Interviewer: The binder covers a patch of strand, loop and helix on a peptidoglycan recognition protein family protein from Bacillota.

The target sequence is: MKHIYSNHIKGNKITAPKPSIQGVVIHNDYGSMTPSQYLPWLYARENNGTHVNGWASVYVNRNEVLWYHPTDYVEWHCGNQWANANLIGFEVCESYPGRISDKLFLENEEATLKVAADVMKSYGLPVNRNTVRLHNEFFGTSCPHRS

The starting nanobody is: QVQLVESGGGLVQAGGSLRLSCAVSGRIRGPYTAGWFRQAPGKEREFVATILSISGSTLYADSVKGRFTISRDTAKNMVFLQMNSLKIEDTALYYCAVAKYDYTDEPLSPEEYQYWGQGTQVTVSS

Predicted complex (target, then binder):
Amino acid sequence: MKHIYSNHIKGNKITAPKPSIQGVVIHNDYGSMTPSQYLPWLYARENNGTHVNGWASVYVNRNEVLWYHPTDYVEWHCGNQWANANLIGFEVCESYPGRISDKLFLENEEATLKVAADVMKSYGLPVNRNTVRLHNEFFGTSCPHRS
Amino acid sequence: QVQLVESGGGLVQAGGSLRLSCAVSGRIRGPYTAGWFRQAPGKEREFVATILSISGSTLYADSVKGRFTISRDTAKNMVFLQMNSLKIEDTALYYCAVAKYDYTDEPLSPEEYQYWGQGTQVTVSS
Repeated sequence: MKHIYSNHIKGNKITAPKPSIQGVVIHNDYGSMTPSQYLPWLYARENNGTHVNGWASVYVNRNEVLWYHPTDYVEWHCGNQWANANLIGFEVCESYPGRISDKLFLENEEATLKVAADVMKSYGLPVNRNTVRLHNEFFGTSCPHRS
Repeated sequence: QVQLVESGGGLVQAGGSLRLSCAVSGRIRGPYTAGWFRQAPGKEREFVATILSISGSTLYADSVKGRFTISRDTAKNMVFLQMNSLKIEDTALYYCAVAKYDYTDEPLSPEEYQYWGQGTQVTVSS
């Protein structure tokens, strides 16, 4: 597993410390980028001001982990303010349907869950259904699914 | 509260070895960077080595690469610096430090470390 780090000390530190850390949210990125490709992309967004459209702390695929943003500062990883403030966002990279095989995507998802578990252990959190959440648990009240 | 206490310094002949220990009292919640710094009289405090808590990735100053090894024991909440092939130029007060950051593999500036020990003296004689 290759670990890639933001070369900014605190990443994009435009937010306040999290008031609590109660678990993680696992997101599909709906994209085709690897963690290595995310790093220059996120820097470009910082430089042109579009980073305000959202980011997560950690980006993972089957081969790589990108550590982008402090896990203890508020992130904009979903549309739910409580989740942004109290849960750490993890992006499962290369999740756009049909871009990689289902087997490779499941490997990306498994790698993401393993890294998330390590981070949760460092915070003294148990790994269970209350502490590991999916992004769609937060969409159903704030986003229409079908027209 | 987090407190850091270094030990293992002393007098050693050039070419010799020492192992420094840093006991961390209290628990650091979340990912962190642990590091060693050193300061010789009349010089600025300089980076020696870091280790990242989740990945275990290490980084070394060029002057110590191949001679020094940073490690940690998570069960005992300890950070170590194994110093081999010591040189007179390694003489300094050695500090253990912790930063609550998990997202860089470049040296952090001393201002970015929240917790510091009092230091342990290493003196290398000819």

What lies in that patch?

Designer: The target offers His3, Tyr5 and Trp67 on strands, Ile9 and Lys10 in a loop, and a helical stretch from Asp118 to Tyr123. The nanobody's CDR1 meets the helix, CDR2 spans strands and helix, and CDR3 reaches Tyr5 and the loop. Numbering is sequential along each chain, without an antibody scheme. All structures here are models, and all binding outcomes are predictions from them, not measurements.

Interviewer: The first round is Asp102Glu in CDR3, where the aspartate only grazes the target's Tyr5 and Trp67. Does it give better affinity than the starting design has?

Designer: Yes, predicted affinity is better, and Glu102 is kept. It packs against Tyr5 and hydrogen-bonds to it, probably because the extra methylene brings the carboxylate within reach. Elsewhere, the binder's Ser55 loses its hydrogen bond to Tyr5, while its Glu112 gains a salt bridge to the target's Lys10.

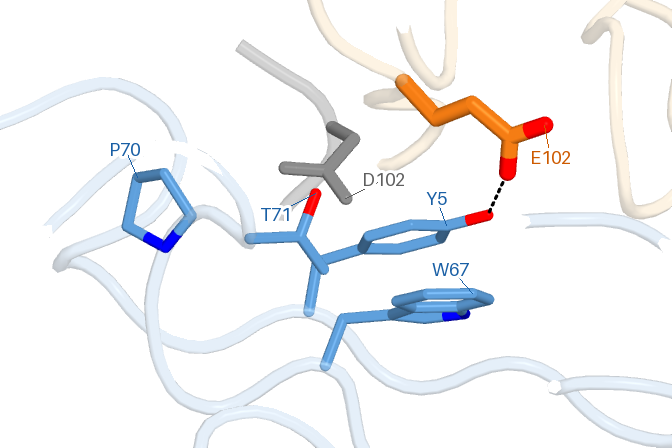
Asp102Glu near the target's Tyr5, Trp67, Pro70 and Thr71, with the old side chain gray, the new one orange and target residues blue. The close-ups each come from a single predicted structure, whose polar contacts are dashed; a bond that most other predictions lack is treated as absent in the text.

Interviewer: Next come Arg29Leu in CDR1, Leu52Gly in CDR2 and Asp105Thr in CDR3. Arg29 rests on the target's Tyr123, Leu52 on its Tyr5, and Asp105 brushes Tyr5. How is the bound state affected?

Designer: It is predicted to be stabilised, so all three join the best design so far. Leu29 still rests on Tyr123, Gly52 makes no lasting contact, and Thr105 only brushes Tyr5. The binder's Thr104 gains a hydrogen bond to Tyr5. Removing the leucine may let CDR3 settle around that ring, but no single substitution can take the credit.

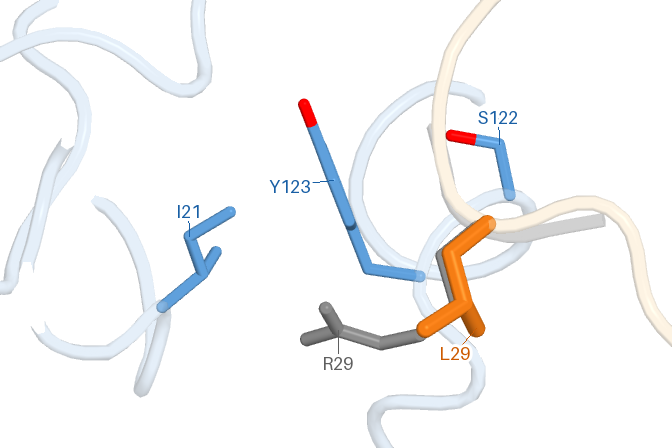
Arg29Leu beside the target's Ile21, Ser122 and Tyr123.

Interviewer: Consider Arg27Lys, Ile54Tyr and Ser55Tyr. In CDR1, Arg27 skims the target's Gly124. In CDR2, Ile54 sits against the target's Trp67, Asp118 and Val119, and Ser55 against its His3. Should I prioritize this combination?

Designer: No, predicted binding falls sharply, and the model cannot place the binder reliably. Adjacent tyrosines may be too bulky there, though the effects cannot be separated.

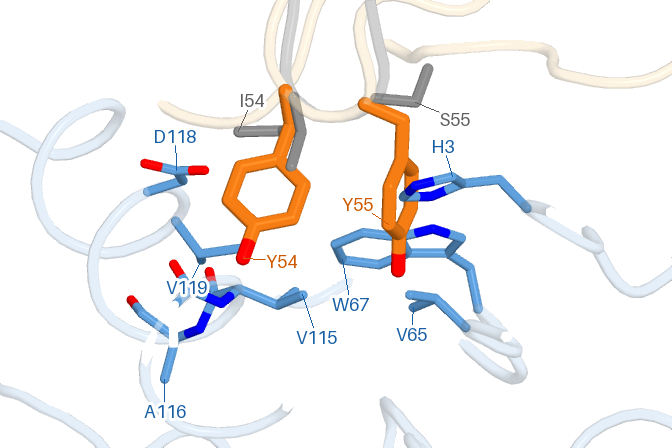
Ile54Tyr and Ser55Tyr laid onto the earlier design's pose, near the target's His3, Trp67, Asp118 and Val119.

Interviewer: Now Ser55Trp, with Tyr103Phe and Leu108Phe in CDR3. Ser55 touches the target's His3, Tyr103 lies against its Tyr5, Ile9 and Lys10, and Leu108 just reaches Lys10. Is affinity better than in the best design so far?

Designer: No, it is predicted to be far poorer, with no dependable bound arrangement. Added bulk at 55 or 108 could be responsible, as could losing the hydroxyl at 103.

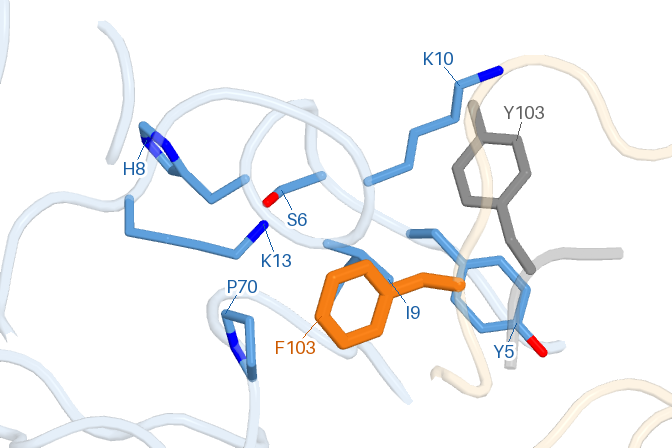
Tyr103Phe laid onto the earlier design's pose, near the target's Tyr5, Ile9, Lys10 and Pro70.

Interviewer: Take Gly30Lys, Ser57Gly and Glu102Tyr. Gly30 in CDR1 forms a backbone-to-backbone hydrogen bond with the target's Ser122, Ser57 in CDR2 has no persistent contact, and Glu102 holds the target's Tyr5. What happens to the bound state?

Designer: It is strongly destabilised in the prediction, and the binder's position becomes uncertain. Lysine may disfavor a backbone shape that glycine allows, and tyrosine removes the carboxylate at 102. Either might matter.

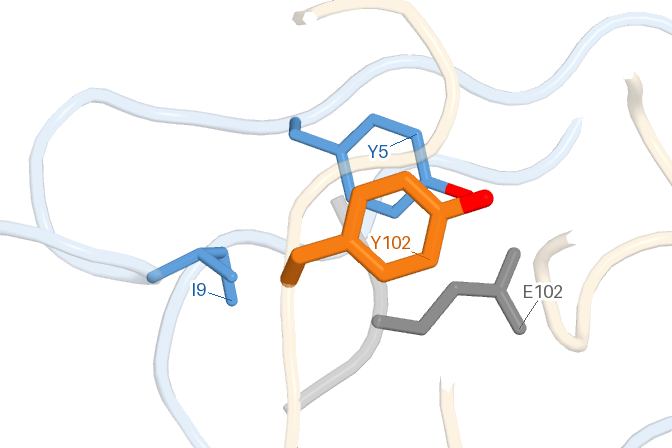
Glu102Tyr laid onto the earlier design's pose, near the target's Tyr5 and Ile9.

Interviewer: Glu102Ser alone replaces the glutamate that packs and hydrogen-bonds with the target's Tyr5. Is it one to prioritize?

Designer: No, expected binding drops steeply, and no trustworthy pose emerges. Serine can hydrogen-bond, but it is uncharged and probably too short to do the same job.

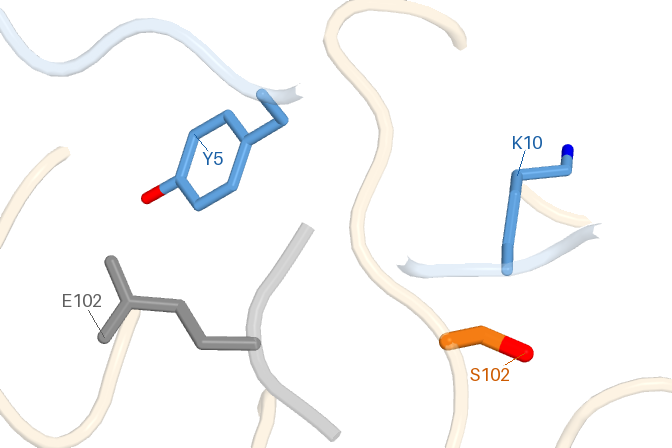
Glu102Ser laid onto the earlier design's pose, near the target's Tyr5 and Lys10.

Interviewer: Ser55Gln lengthens the side chain resting against the target's His3. Does affinity improve?

Designer: No, computed affinity is much poorer. Gln55 does hydrogen-bond to His3, but the binder's Glu102 stops packing against the target's Tyr5. A larger residue here may shift the binder, so a new bond can cost more than it brings.

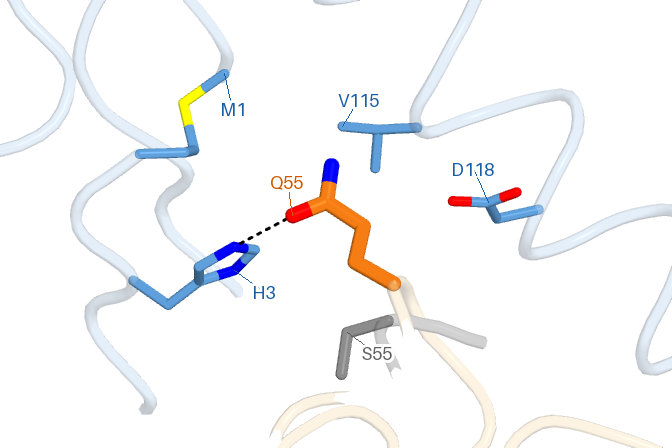
Ser55Gln near the target's Met1, His3, Val115 and Asp118, with the old binder laid onto the new pose.

Interviewer: Thr105Leu changes a CDR3 residue in only faint contact with the target's Tyr5. What is its impact on the bound state?

Designer: The modelled stability is essentially unaltered, so Thr105 stays. Leucine does pack against Tyr5, but this extra contact apparently adds little.

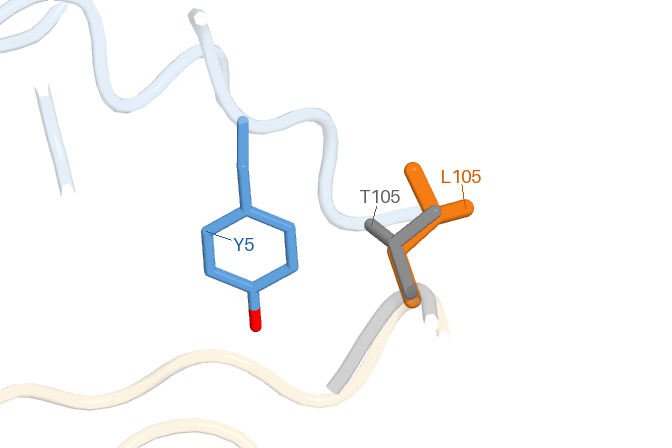
Thr105Leu beside the target's Tyr5.

Interviewer: In CDR3, Tyr101 lies against the target's Ile9 and Lys10. Would you prioritize Tyr101Gln?

Designer: No, predicted binding falls a long way. Gln101 hardly reaches Ile9, and the interface rearranges. The binder's Pro31, Ser55 and Glu102 gain contacts with the target's Val119, Tyr5 and Trp67, respectively. However, Glu102 loses its hydrogen bond to Tyr5, the binder's Ile54 leaves Val119, and its Tyr103 leaves Lys10. The broad ring probably covers the greasy parts of Ile9 and Lys10 as a slim amide cannot.

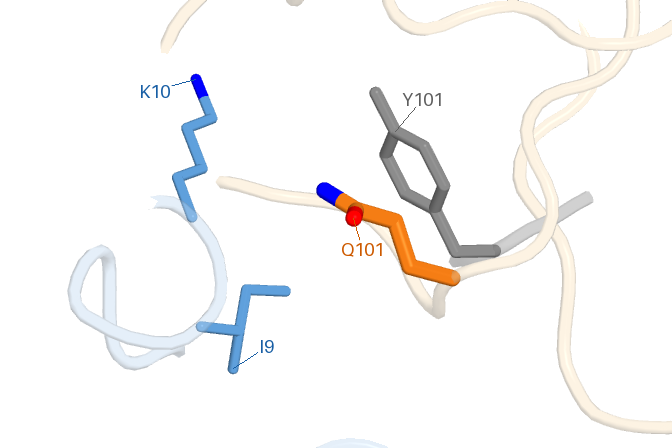
Tyr101Gln beside the target's Ile9 and Lys10.

Interviewer: Ile54Leu swaps isomers at the residue nestled against the target's Trp67, Asp118 and Val119. Does that give better affinity?

Designer: No, predicted affinity is far poorer, and the model finds no convincing placement. Isoleucine branches closer to the backbone than leucine, which suggests that this site needs a particular shape as well as hydrophobicity.

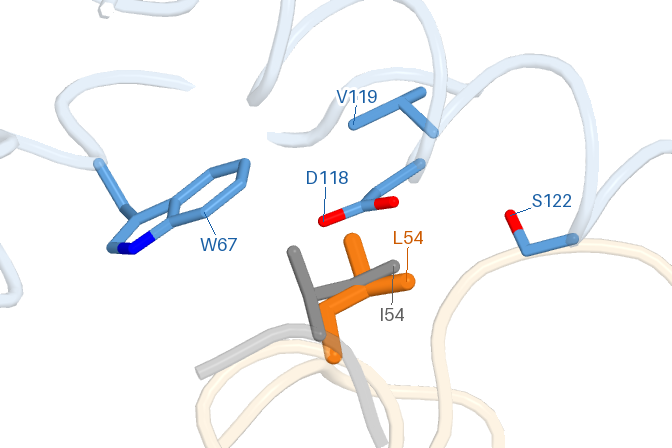
Ile54Leu near the target's Trp67, Asp118, Val119 and Ser122.

Interviewer: Gln114Asp alters a CDR3 residue with no regular target contact. How would you characterise its effect on the bound state?

Designer: The bound state is predicted to be stabilised, and Asp114 enters the best design so far. It makes no steady contact either, so the contacts don't explain the gain. An effect on loop shape or overall charge is possible.

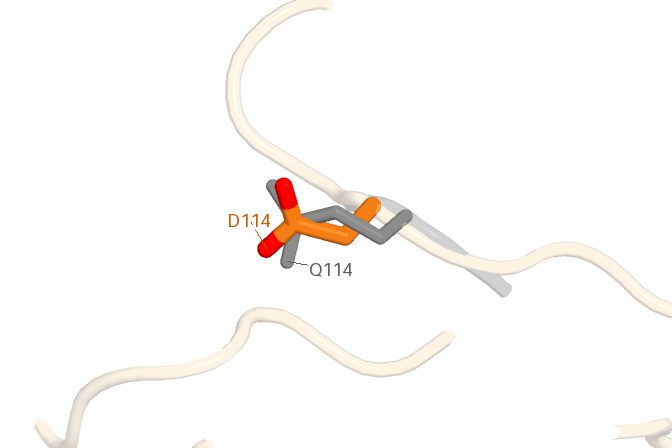
Gln114Asp, with no target residue close enough to be drawn.

Interviewer: Thr104 in CDR3 hydrogen-bonds to the target's Tyr5. Should Thr104Leu be a priority?

Designer: No, computed binding falls heavily. Leu104 packs against Tyr5 without the hydrogen bond. The binder's Tyr101 gains a hydrogen bond to the backbone of the target's Lys10, but Glu112 loses its salt bridge there, and Ile54 loses the target's Val119. Threonine's small size and hydroxyl probably help keep the loop aligned.

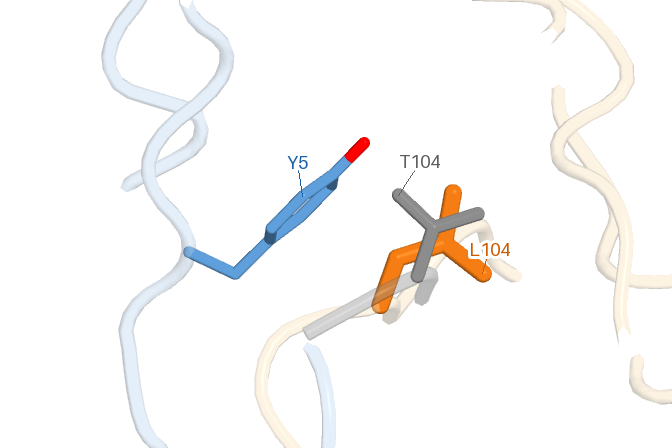
Thr104Leu beside the target's Tyr5.

Interviewer: Glu102Met puts a side chain of similar length where glutamate packs and hydrogen-bonds with the target's Tyr5. Is affinity better?

Designer: No, it is expected to be much poorer, and the pose is unreliable. Aspartate has the charge without the reach, methionine the reach without the charge, and serine neither. The position seems to need both.

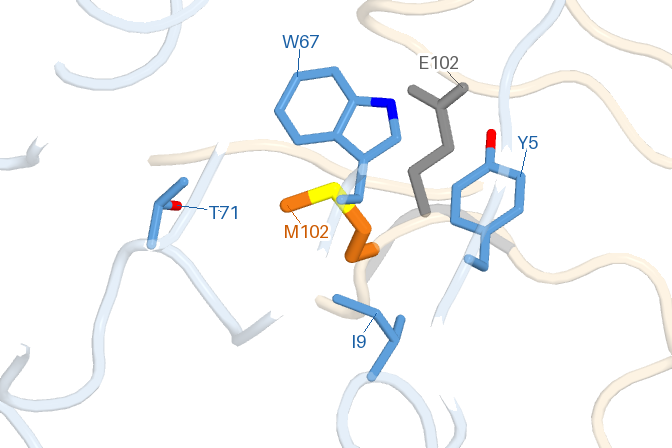
Glu102Met near the target's Tyr5, Ile9, Trp67 and Thr71.

Interviewer: Glu112 in CDR3 forms a salt bridge with the target's Lys10. What does Glu112Leu do to the bound state?

Designer: It destabilises it greatly in the model. Leu112 scarcely meets Lys10, and new packing of the binder's Thr105 against the target's Tyr5 does not compensate. The likely cause is that leucine cannot pair with the lysine's positive charge.

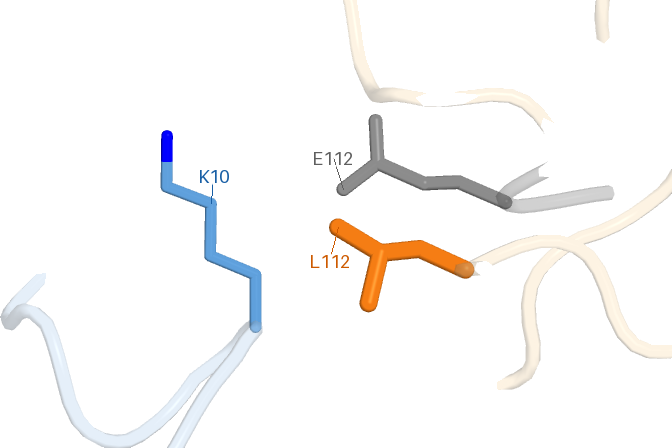
Glu112Leu beside the target's Lys10.

Interviewer: The binder's Tyr103 now rests against the target's Tyr5 and Lys10. Should I prioritize Tyr103His?

Designer: No, predicted binding is far weaker. His103 keeps the Tyr5 contact but loses Lys10. Its smaller ring probably cannot span the two.

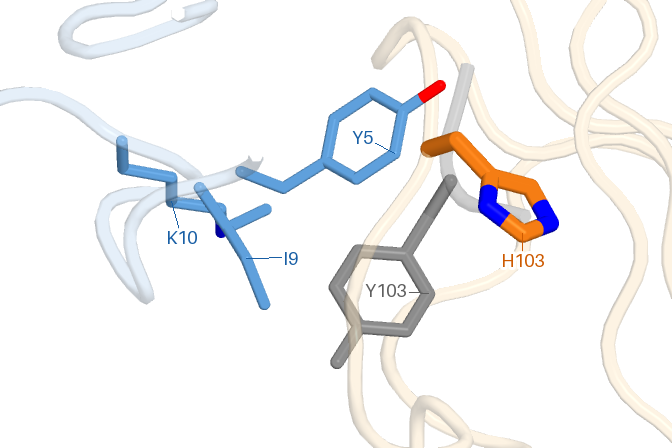
Tyr103His near the target's Tyr5, Ile9 and Lys10.

Interviewer: Tyr103Asp puts an acid in place of that same ring against the target's Tyr5 and Lys10. Does this give better affinity?

Designer: No, modelled affinity is far poorer. Asp103 packs only against Tyr5, forming no salt bridge with Lys10, and the binder's Glu112 loses its own. As with histidine, the side chain seems too short, and a complementary charge does not make up for it.

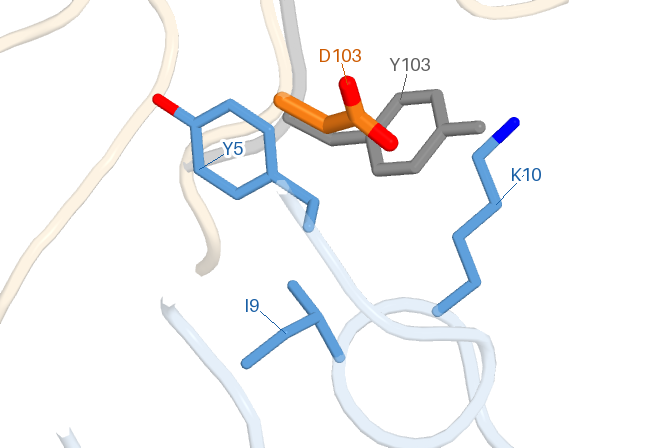
Tyr103Asp near the target's Tyr5, Ile9 and Lys10.

Interviewer: Leu29Tyr changes the CDR1 residue lying on the target's Tyr123. How does the bound state respond?

Designer: Its predicted stability is about the same, so Leu29 stays. Tyrosine packs against Tyr123 too, as arginine and leucine do, suggesting that this spot accepts varied side chains with some nonpolar surface.

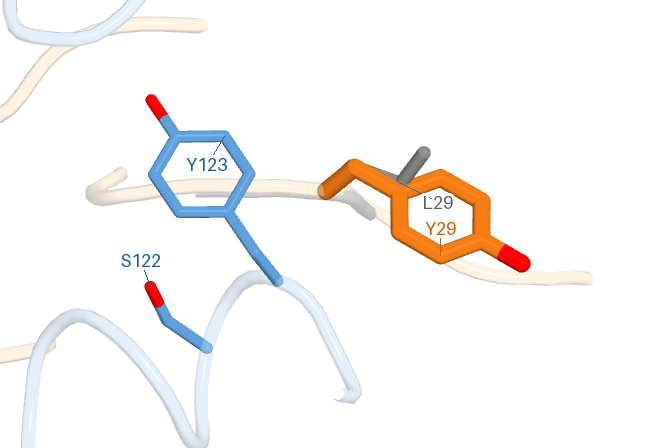
Leu29Tyr beside the target's Ser122 and Tyr123.

Interviewer: Which design is best overall?

Designer: The one carrying Arg29Leu, Leu52Gly, Asp102Glu, Asp105Thr and Gln114Asp. It is predicted to bind far better than the starting nanobody, with a confidently modelled interface.

Its sequence is: QVQLVESGGGLVQAGGSLRLSCAVSGRILGPYTAGWFRQAPGKEREFVATIGSISGSTLYADSVKGRFTISRDTAKNMVFLQMNSLKIEDTALYYCAVAKYEYTTEPLSPEEYDYWGQGTQVTVSS

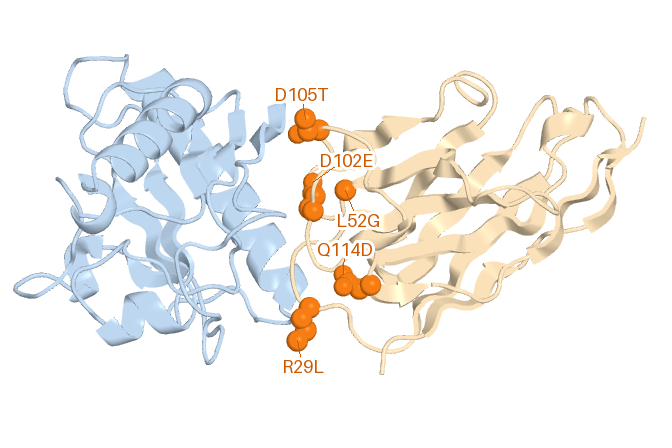
The whole final complex, with the target pale blue, the binder pale orange and side chains that differ from the start as orange spheres.

Interviewer: What does this target want from a binder?

Designer: The predictions favor a CDR3 fitted around the target's Tyr5 and Lys10. At Tyr5, that means a long acidic side chain, Glu102, and a small hydrogen-bonding one, Thr104. It also means large aromatic rings, Tyr101 against the target's Ile9 and Lys10, and Tyr103 spanning Tyr5 and Lys10. Lys10 takes a salt bridge from the binder's Glu112, joined in the final model by another from Glu106 and by packing from Leu108.

In CDR2, they favor isoleucine at 54 against the target's Trp67, Asp118 and Val119, and a small serine at 55 by its His3. In CDR1, Leu29 and Pro31 cover the target's Tyr123 while Gly30 bonds to the backbone of its Ser122. Binder positions 29 and 105 allow some variety, and aspartate is favored at 114 without an evident contact.

The predictions argue against enlarging Ser55, reshaping Ile54, shrinking Tyr101 or Tyr103, and trading the polar groups at 102, 104 or 112 for hydrophobic side chains.